User: What surface does this antibody Fv cover on its target, a carrier domain-containing protein from the Microgenomates group?

Target, possibly one domain of the protein: MDRQDILKTIQTVCSETIGIDPKEITPHADLRDDLGLSLPDIANILTNLQAPLHLVIPKEQVKSLLVDMVTVEDIITFVEDELVMS

Starting design: VH: EVKLEESGGGLVQPGGSMKLSCVASRFIAVYVIWNWVRQSPEKGLEWVAQISDDLFDGATHYAESVKGRFTISRDDSKSSVYLQMNNLRAEDTGIYYCTGGGFFNWGQGTLVTVSA VL: DIVMTQAAPSVPVTPGESVSISCRSSKSLVNSRGNNLLYWFLQRPGQSPQLLIYRASKRYSGVPDRFSGSGSGTAFTLRISRVEAEDVGVYYCMQDLELPYTFGAGTKLELK

In silico complex, binder last:
Amino acid sequence: MDRQDILKTIQTVCSETIGIDPKEITPHADLRDDLGLSLPDIANILTNLQAPLHLVIPKEQVKSLLVDMVTVEDIITFVEDELVMS
Amino acid sequence: EVKLEESGGGLVQPGGSMKLSCVASRFIAVYVIWNWVRQSPEKGLEWVAQISDDLFDGATHYAESVKGRFTISRDDSKSSVYLQMNNLRAEDTGIYYCTGGGFFNWGQGTLVTVSA
Amino acid sequence: DIVMTQAAPSVPVTPGESVSISCRSSKSLVNSRGNNLLYWFLQRPGQSPQLLIYRASKRYSGVPDRFSGSGSGTAFTLRISRVEAEDVGVYYCMQDLELPYTFGAGTKLELK
Repeated sequence: MDRQDILKTIQTVCSETIGIDPKEITPHADLRDDLGLSLPDIANILTNLQAPLHLVIPKEQVKSLLVDMVTVEDIITFVEDELVMS
Repeated sequence: EVKLEESGGGLVQPGGSMKLSCVASRFIAVYVIWNWVRQSPEKGLEWVAQISDDLFDGATHYAESVKGRFTISRDDSKSSVYLQMNNLRAEDTGIYYCTGGGFFNWGQGTLVTVSA
Repeated sequence: DIVMTQAAPSVPVTPGESVSISCRSSKSLVNSRGNNLLYWFLQRPGQSPQLLIYRASKRYSGVPDRFSGSGSGTAFTLRISRVEAEDVGVYYCMQDLELPYTFGAGTKLELK
């Protein structure tokens, strides 16, 4: 799965679970400042990425990721790293 | 699209109890935050209760008008949220909506009538 | 509690015209990150509320671009360009800056 496929999946999850226009979801977009997402919104996105990406993200890891994630790029990079390590 | 379906409303006497349920359709994952919102002609739209998932310590919050009488709960294995309502009053009459993804997704509502 | 005020209980409009609906809050809705925590909903007759605008100016997925939100702090506006018959209903603003979350009383859009 390449970077473009990962971005498309993020766009689909954001649109279907919290209703953001997928066209606003670009790699440089700040999750909170540009997209207006709260911490619960970001957690909801990460949780819902598990099924389409065939990932398991333990709740403790989600909590840690919320501290560090700033942009859509950070989500893409996390997913890339998880797919390589699995 | 996500569909939320409320159930459990009906007619109840003052002082009675009732439990509302809301289930998300089969194409949804677990919501981190659930809310209940009610609507009446007298008060309009009124937020009632919120529950978070374990990521946010399972915190619950209630409108002052329902505190001590209503209890929100969730069952993530069933993609469901519940509202236990005790000591019901006439002013609790209204249409009760569940919301998921914050306030992005609303159910169709279930009518609760508290009639003296 | 934050009081949300929609001063106009109704606004008559002719199809094809543009209209603005106002909402004011008793407290600034700007959070620590600079986002205005203000929503706009439409409730069509017999339906539940549906989201139009979140964070004061961001359109919910599938909402036509003739709907736009503006404003900051304590004063907010929903603008509807080229009103259509399907836009009839009651428009509500809501804040989720702090508990309890609160709604405006609504503004009914009526065709003349």

Model: VH covers a largely nonpolar helical patch around target Pro40, reaching Lys59 to Lys63 as well as Thr17 to Gly19. VL meets the target loops at Gly19 to Ile20 and Arg32 to Gly36, where backbone hydrogen bonds and salt bridges are prominent. Numbering is sequential along each chain, without an antibody scheme. All structures and outcomes here are computed predictions, unconfirmed by experiment.

User: VH Val30, in CDR-H1, grazes target Asn44 and Asn48. I'm curious whether Val30 to Glu holds the target more firmly than the starting design, our incumbent, does.

Model: No, far less firmly, by prediction. The mutant cannot be placed reliably on the target. A charged carboxylate may be costly to accommodate where a small nonpolar group sits.

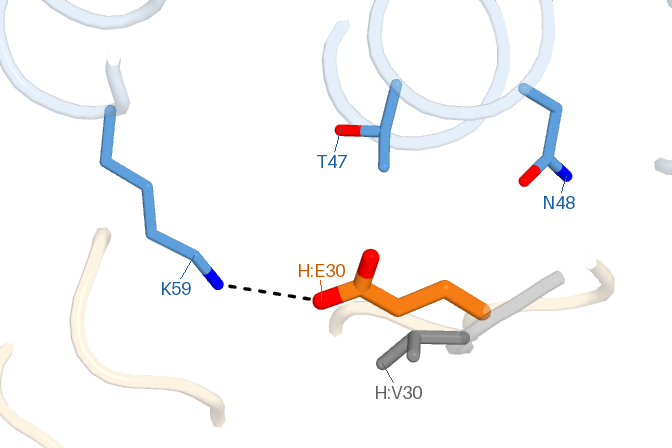
VH Val30 to Glu beside target Thr47, Asn48 and Lys59, with the old side chain gray, the new one orange and target residues blue. Here and below, any dashes link polar atoms that lie close in one sampled model; only those that persist from model to model count as bonds in the text.

User: VH Tyr31 brushes target Thr17 and Asn44, VH Asp53 just reaches target Lys59, and VH Phe104 rests on target Ile18 and Gly19. Rate Tyr31 to Ile, Asp53 to Tyr and Phe104 to Ile together: helps, hurts, or neutral?

Model: Hurts predicted binding badly, and no trustworthy complex emerges. Losing the CDR-H3 ring at position 104 could matter, but all three VH CDRs change at once, so the blame cannot be assigned.

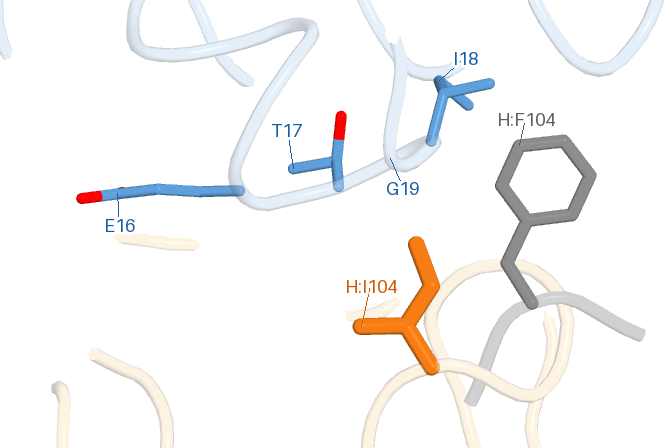
VH Phe104 to Ile, with target Glu16, Thr17, Ile18 and Gly19.

User: VH Ile33, in CDR-H1, leans on target Pro40. Does Ile33 to Gly cost us anything in binding?

Model: Yes, much of the predicted binding is lost, and the docking becomes uncertain. Glycine removes the hydrocarbon that meets the proline ring and may also loosen the loop.

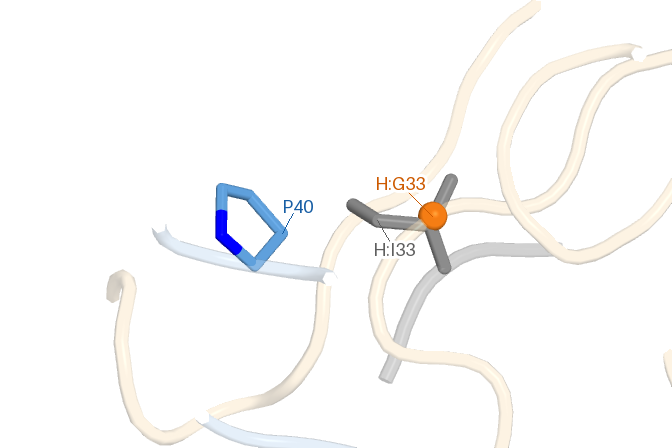
VH Ile33 to Gly, with target Pro40.

User: Neighbouring VH Val32 nestles against target Pro40, Ala43 and Asn44, and its backbone hydrogen-bonds to that asparagine. In which direction does Val32 to Phe push binding?

Model: Downward, in the prediction, with no dependable picture of the new contacts. A phenyl ring is probably too large for a spot where the loop runs so close to the helix.

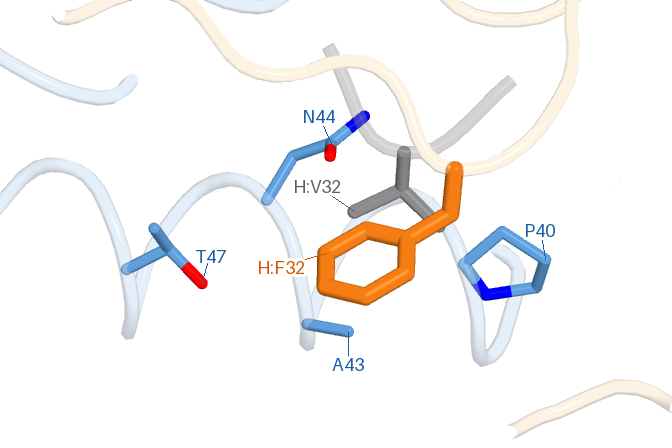
VH Val32 to Phe, with target Pro40, Ala43, Asn44 and Thr47.

User: VH Phe56, in CDR-H2, lies against target Leu39 and Pro40. Is a mutant combining Phe56 to Tyr with VH Val30 to Glu, near target Asn48, and VH Phe104 to Gly, over target Ile18, a stronger binder?

Model: No, it is predicted to be far weaker, and its placement is unresolved. Val30 to Glu is very damaging alone and could account for this, so we learn little about the other mutations.

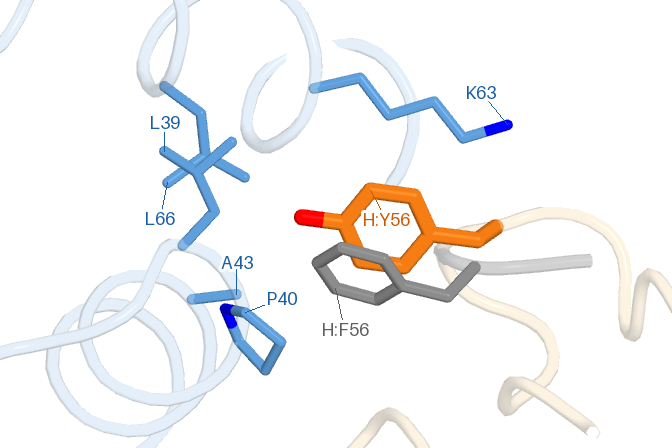
VH Phe56 to Tyr, with target Leu39, Pro40, Ala43, Lys63 and Leu66.

User: VH Leu55 contacts target Lys59, Val62 and Lys63. VL Arg33 pairs with target Asp33 while pressing against the like-charged target Arg32. Would VH Leu55 to Trp and VL Arg33 to Lys, plus VH Val32 to Leu beside target Pro40, give a firmer hold than the incumbent's?

Model: No, the modelled hold is far less firm, with no reliable bound arrangement. Both VH mutations add bulk against helices, so crowding is plausible, but none of the three is isolated.

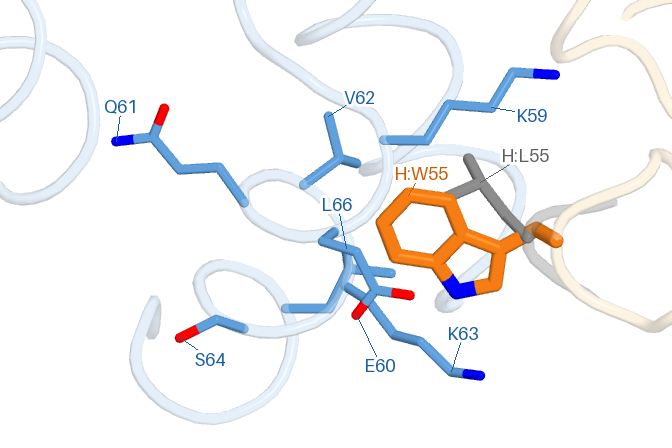
VH Leu55 to Trp, overlaid on the earlier design's pose, with target Lys59 through Ser64 and Leu66.

User: Back at the ring covering target Ile18 and Gly19, rate VH Phe104 to Glu alone: helps, hurts, or neutral?

Model: Hurts severely, according to the prediction, which settles on no clear complex. An isoleucine and a glycine offer a surface that suits a flat nonpolar ring, and probably nothing to repay stripping water from a carboxylate.

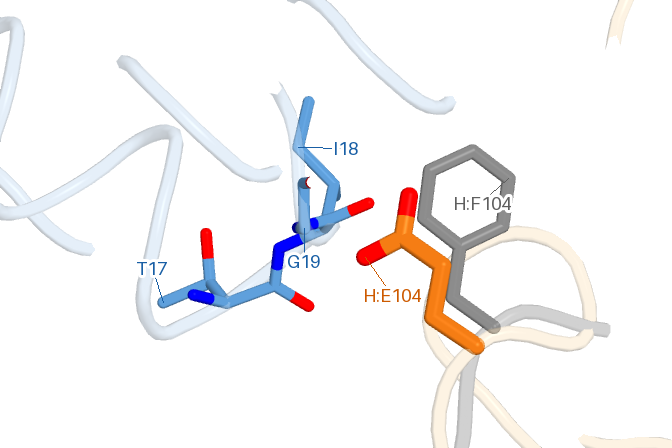
VH Phe104 to Glu, overlaid on the earlier design's pose, with target Thr17, Ile18 and Gly19.

User: Does VH Phe56 to Val, shrinking the side chain on target Leu39 and Pro40, cost us anything?

Model: No cost; predicted binding holds about level, and the incumbent stays. Valine keeps target Pro40 but loses Leu39. Elsewhere, VL framework Tyr54 gains contact with target Gly36 and a hydrogen bond to the backbone of target Leu35, which may offset the loss.

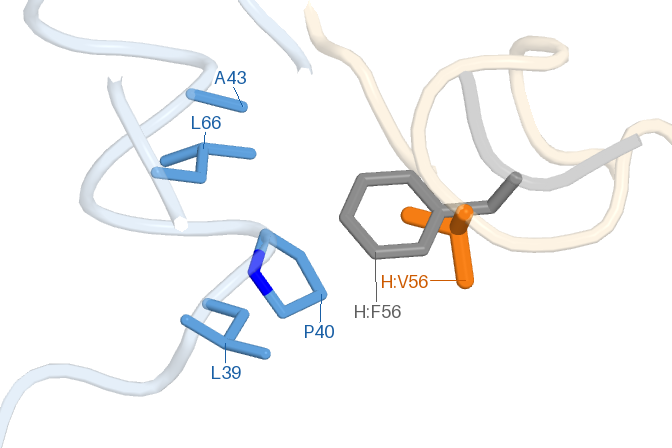
VH Phe56 to Val, with target Leu39, Pro40, Ala43 and Leu66.

User: VH Gly101, in CDR-H3, only skims target Thr17. Which way does Gly101 to Asn push binding?

Model: Downward, as computed, leaving the interface uncertain. The faint original contact explains little. There may be no room for a side chain, or the loop may need glycine's backbone freedom.

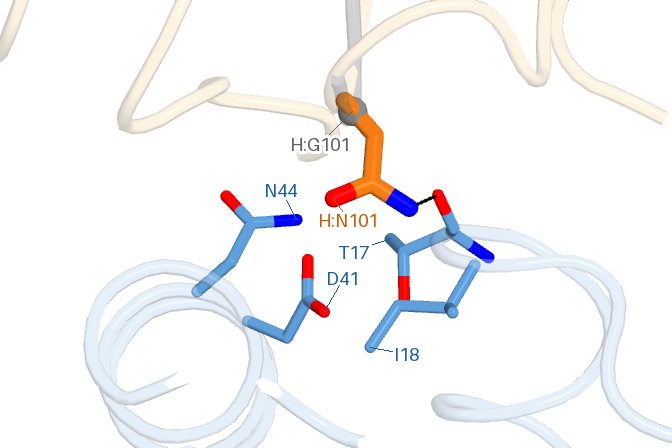
VH Gly101 to Asn, with target Thr17, Ile18, Asp41 and Asn44.

User: Is VH Ile33 to Phe, enlarging the side chain that leans on target Pro40, a stronger binder?

Model: No, it is expected to be much weaker, and no credible docking results. Since glycine also fares badly here, the position seems to need a nonpolar group of about isoleucine's size and shape.

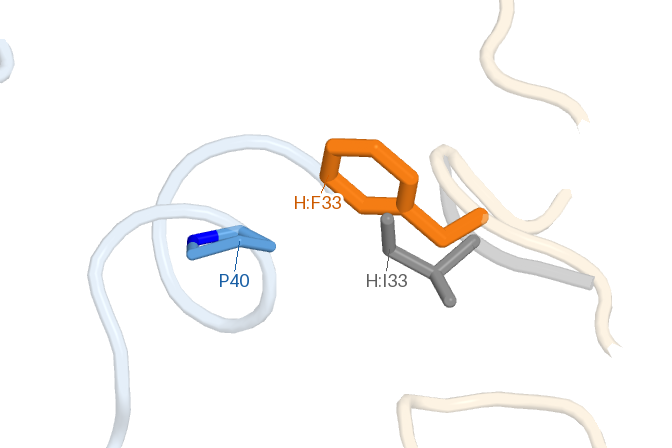
VH Ile33 to Phe, with target Pro40.

User: VH Tyr31 brushes target Thr17 and Asn44, VH Asp54 hardly reaches target Lys59, and VL Tyr60 rests on target Gly19. I'm curious whether VH Tyr31 to Phe, VH Asp54 to Glu and VL Tyr60 to Ala together hold the target more firmly.

Model: Yes, far more firmly in the prediction, and this mutant becomes the incumbent. VH Glu54, in CDR-H2, lies against target Lys59 and forms a salt bridge with it. VH Phe31 keeps the same light contacts, while VL Ala60 only grazes target Gly19. Glutamate's extra reach is an attractive explanation, but the gain belongs to the three mutations as a set.

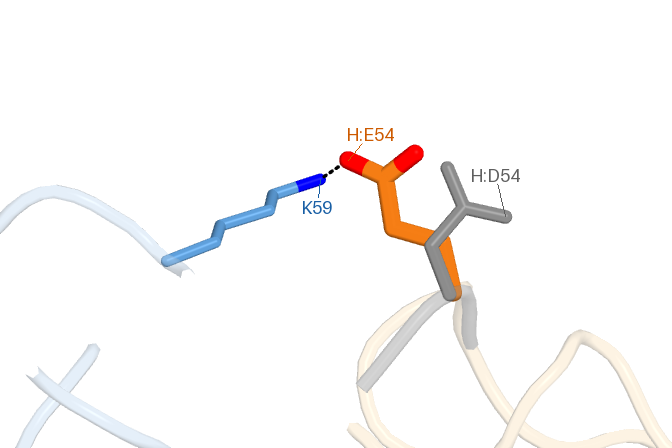
VH Asp54 to Glu, with target Lys59.

User: In this incumbent, VH Phe56 touches target Ala43 as well as Leu39 and Pro40. Rate Phe56 to Tyr on its own: helps, hurts, or neutral?

Model: Hurts modelled binding, so phenylalanine stays. Tyrosine retains only target Pro40. Nearby, target Lys59 loses its packing with VH Leu55 and switches its salt bridge from VH Glu54 to VH Asp53. The added hydroxyl may suit this nonpolar patch poorly and nudge the loop.

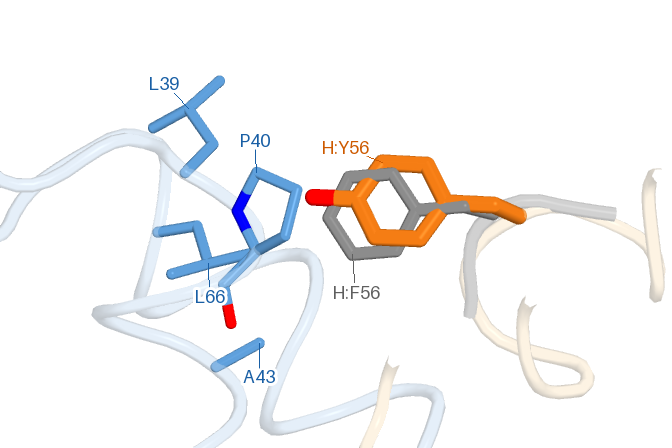
VH Phe56 to Tyr, with target Leu39, Pro40, Ala43 and Leu66.

User: VL Asn35, in CDR-L1, hydrogen-bonds to the backbone of target Arg32. Does Asn35 to His cost us any binding?

Model: No, it gains predicted binding and is carried into the incumbent. Histidine hydrogen-bonds to the backbone of target Arg32 and Asp33 and rests on Gly36. VL Arg55 gives up its hydrogen bond to target Gly36 but settles against Leu35, and VL Lys58 gains packing with target Glu24. Target Lys59 again trades VH Glu54 for VH Asp53 as its salt-bridge partner, so that switch need not be harmful. The likely advantage is a ring that can both bond to the target loop and cover it.

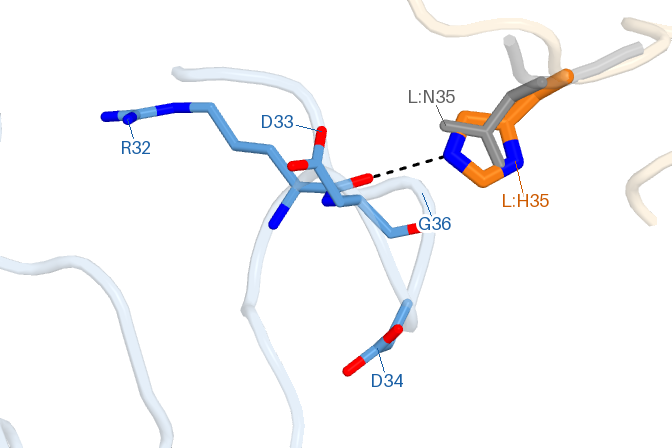
VL Asn35 to His, with target Arg32, Asp33, Asp34 and Gly36.

User: VH Ile28, in CDR-H1, makes glancing contact with target Glu16, Asn48 and Ala51. In which direction does Ile28 to Asn push binding?

Model: Steeply downward, by prediction, and the Fv no longer has a well-defined position. Such slight contacts do not explain so large a loss; isoleucine may help support the loop's shape.

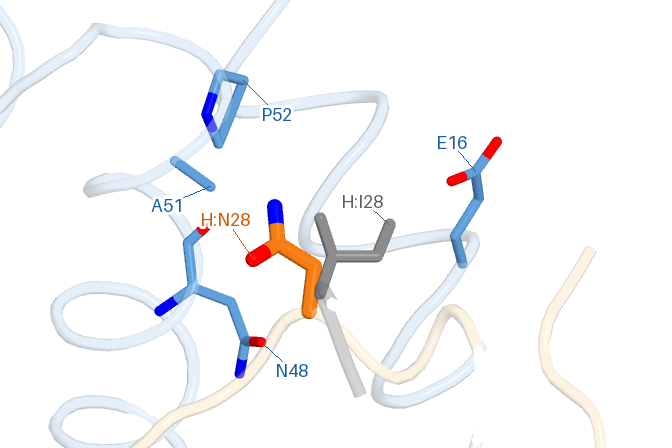
VH Ile28 to Asn, overlaid on the earlier design's pose, with target Glu16, Asn48, Ala51 and Pro52.

User: VH Phe56 still spans target Leu39, Pro40 and Ala43. Is the Phe56 to Leu mutant a stronger binder?

Model: No, it is computed to be weaker than the incumbent. Leucine keeps only target Pro40, suggesting that the ring covers this patch better. Valine's neutral result comes from the starting design, where there is no packing with target Ala43 to lose and new VL contacts may compensate.

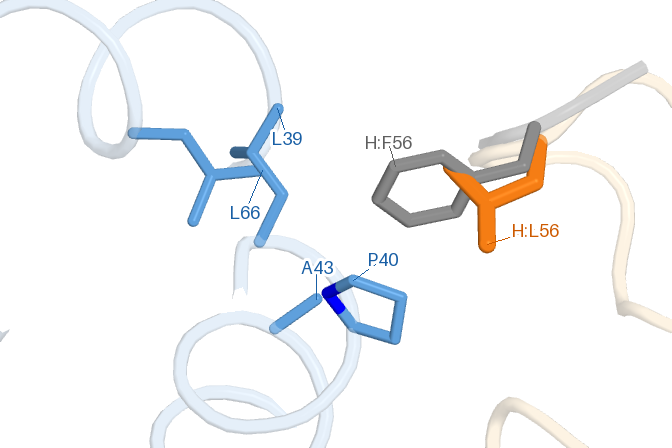
VH Phe56 to Leu, with target Leu39, Pro40, Ala43 and Leu66.

User: Which design comes out best overall?

Model: The one carrying VH Tyr31 to Phe, VH Asp54 to Glu, VL Tyr60 to Ala and VL Asn35 to His. Its interface is confidently modelled, and its predicted binding is far better than the starting design's.

Final design: VH: EVKLEESGGGLVQPGGSMKLSCVASRFIAVFVIWNWVRQSPEKGLEWVAQISDELFDGATHYAESVKGRFTISRDDSKSSVYLQMNNLRAEDTGIYYCTGGGFFNWGQGTLVTVSA VL: DIVMTQAAPSVPVTPGESVSISCRSSKSLVNSRGHNLLYWFLQRPGQSPQLLIYRASKRASGVPDRFSGSGSGTAFTLRISRVEAEDVGVYYCMQDLELPYTFGAGTKLELK

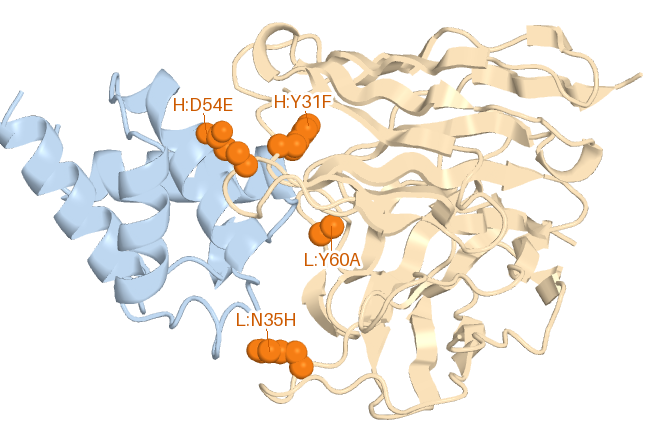
The whole final complex, with the target pale blue, the binder pale orange and side chains that differ from the start as orange spheres.

User: What does this target want from a binder?

Model: The predictions favor closely fitted nonpolar side chains around target Pro40: compact, branched ones at VH 32 and 33, and phenylalanine at VH 56, although valine is tolerated there in the starting design. They also favor phenylalanine at VH 104, over target Ile18 and Gly19.

Around these, they favor histidine at VL 35 against the backbone of target Arg32 and Asp33. The best design places acidic VH Asp53 and Glu54 beside target Lys59, though the glutamate's benefit is inseparable from VH Phe31 and VL Ala60. Its modelled interface also includes VH Leu55 against target Val62, salt bridges from VL Arg33 and Lys58 to target Asp33 and Glu24 respectively, and hydrogen bonds to the target backbone from VH Asn105 and VL Tyr54, Arg55 and Ser61, none of them probed individually.

The predictions argue against aromatic bulk at VH 32 or 33, glycine at VH 33, glutamate at VH 30 or 104, tyrosine or leucine at VH 56, and asparagine at VH 28 or 101. As VH 28, 30 and 101 suggest, a residue that scarcely meets the target is not necessarily free to change.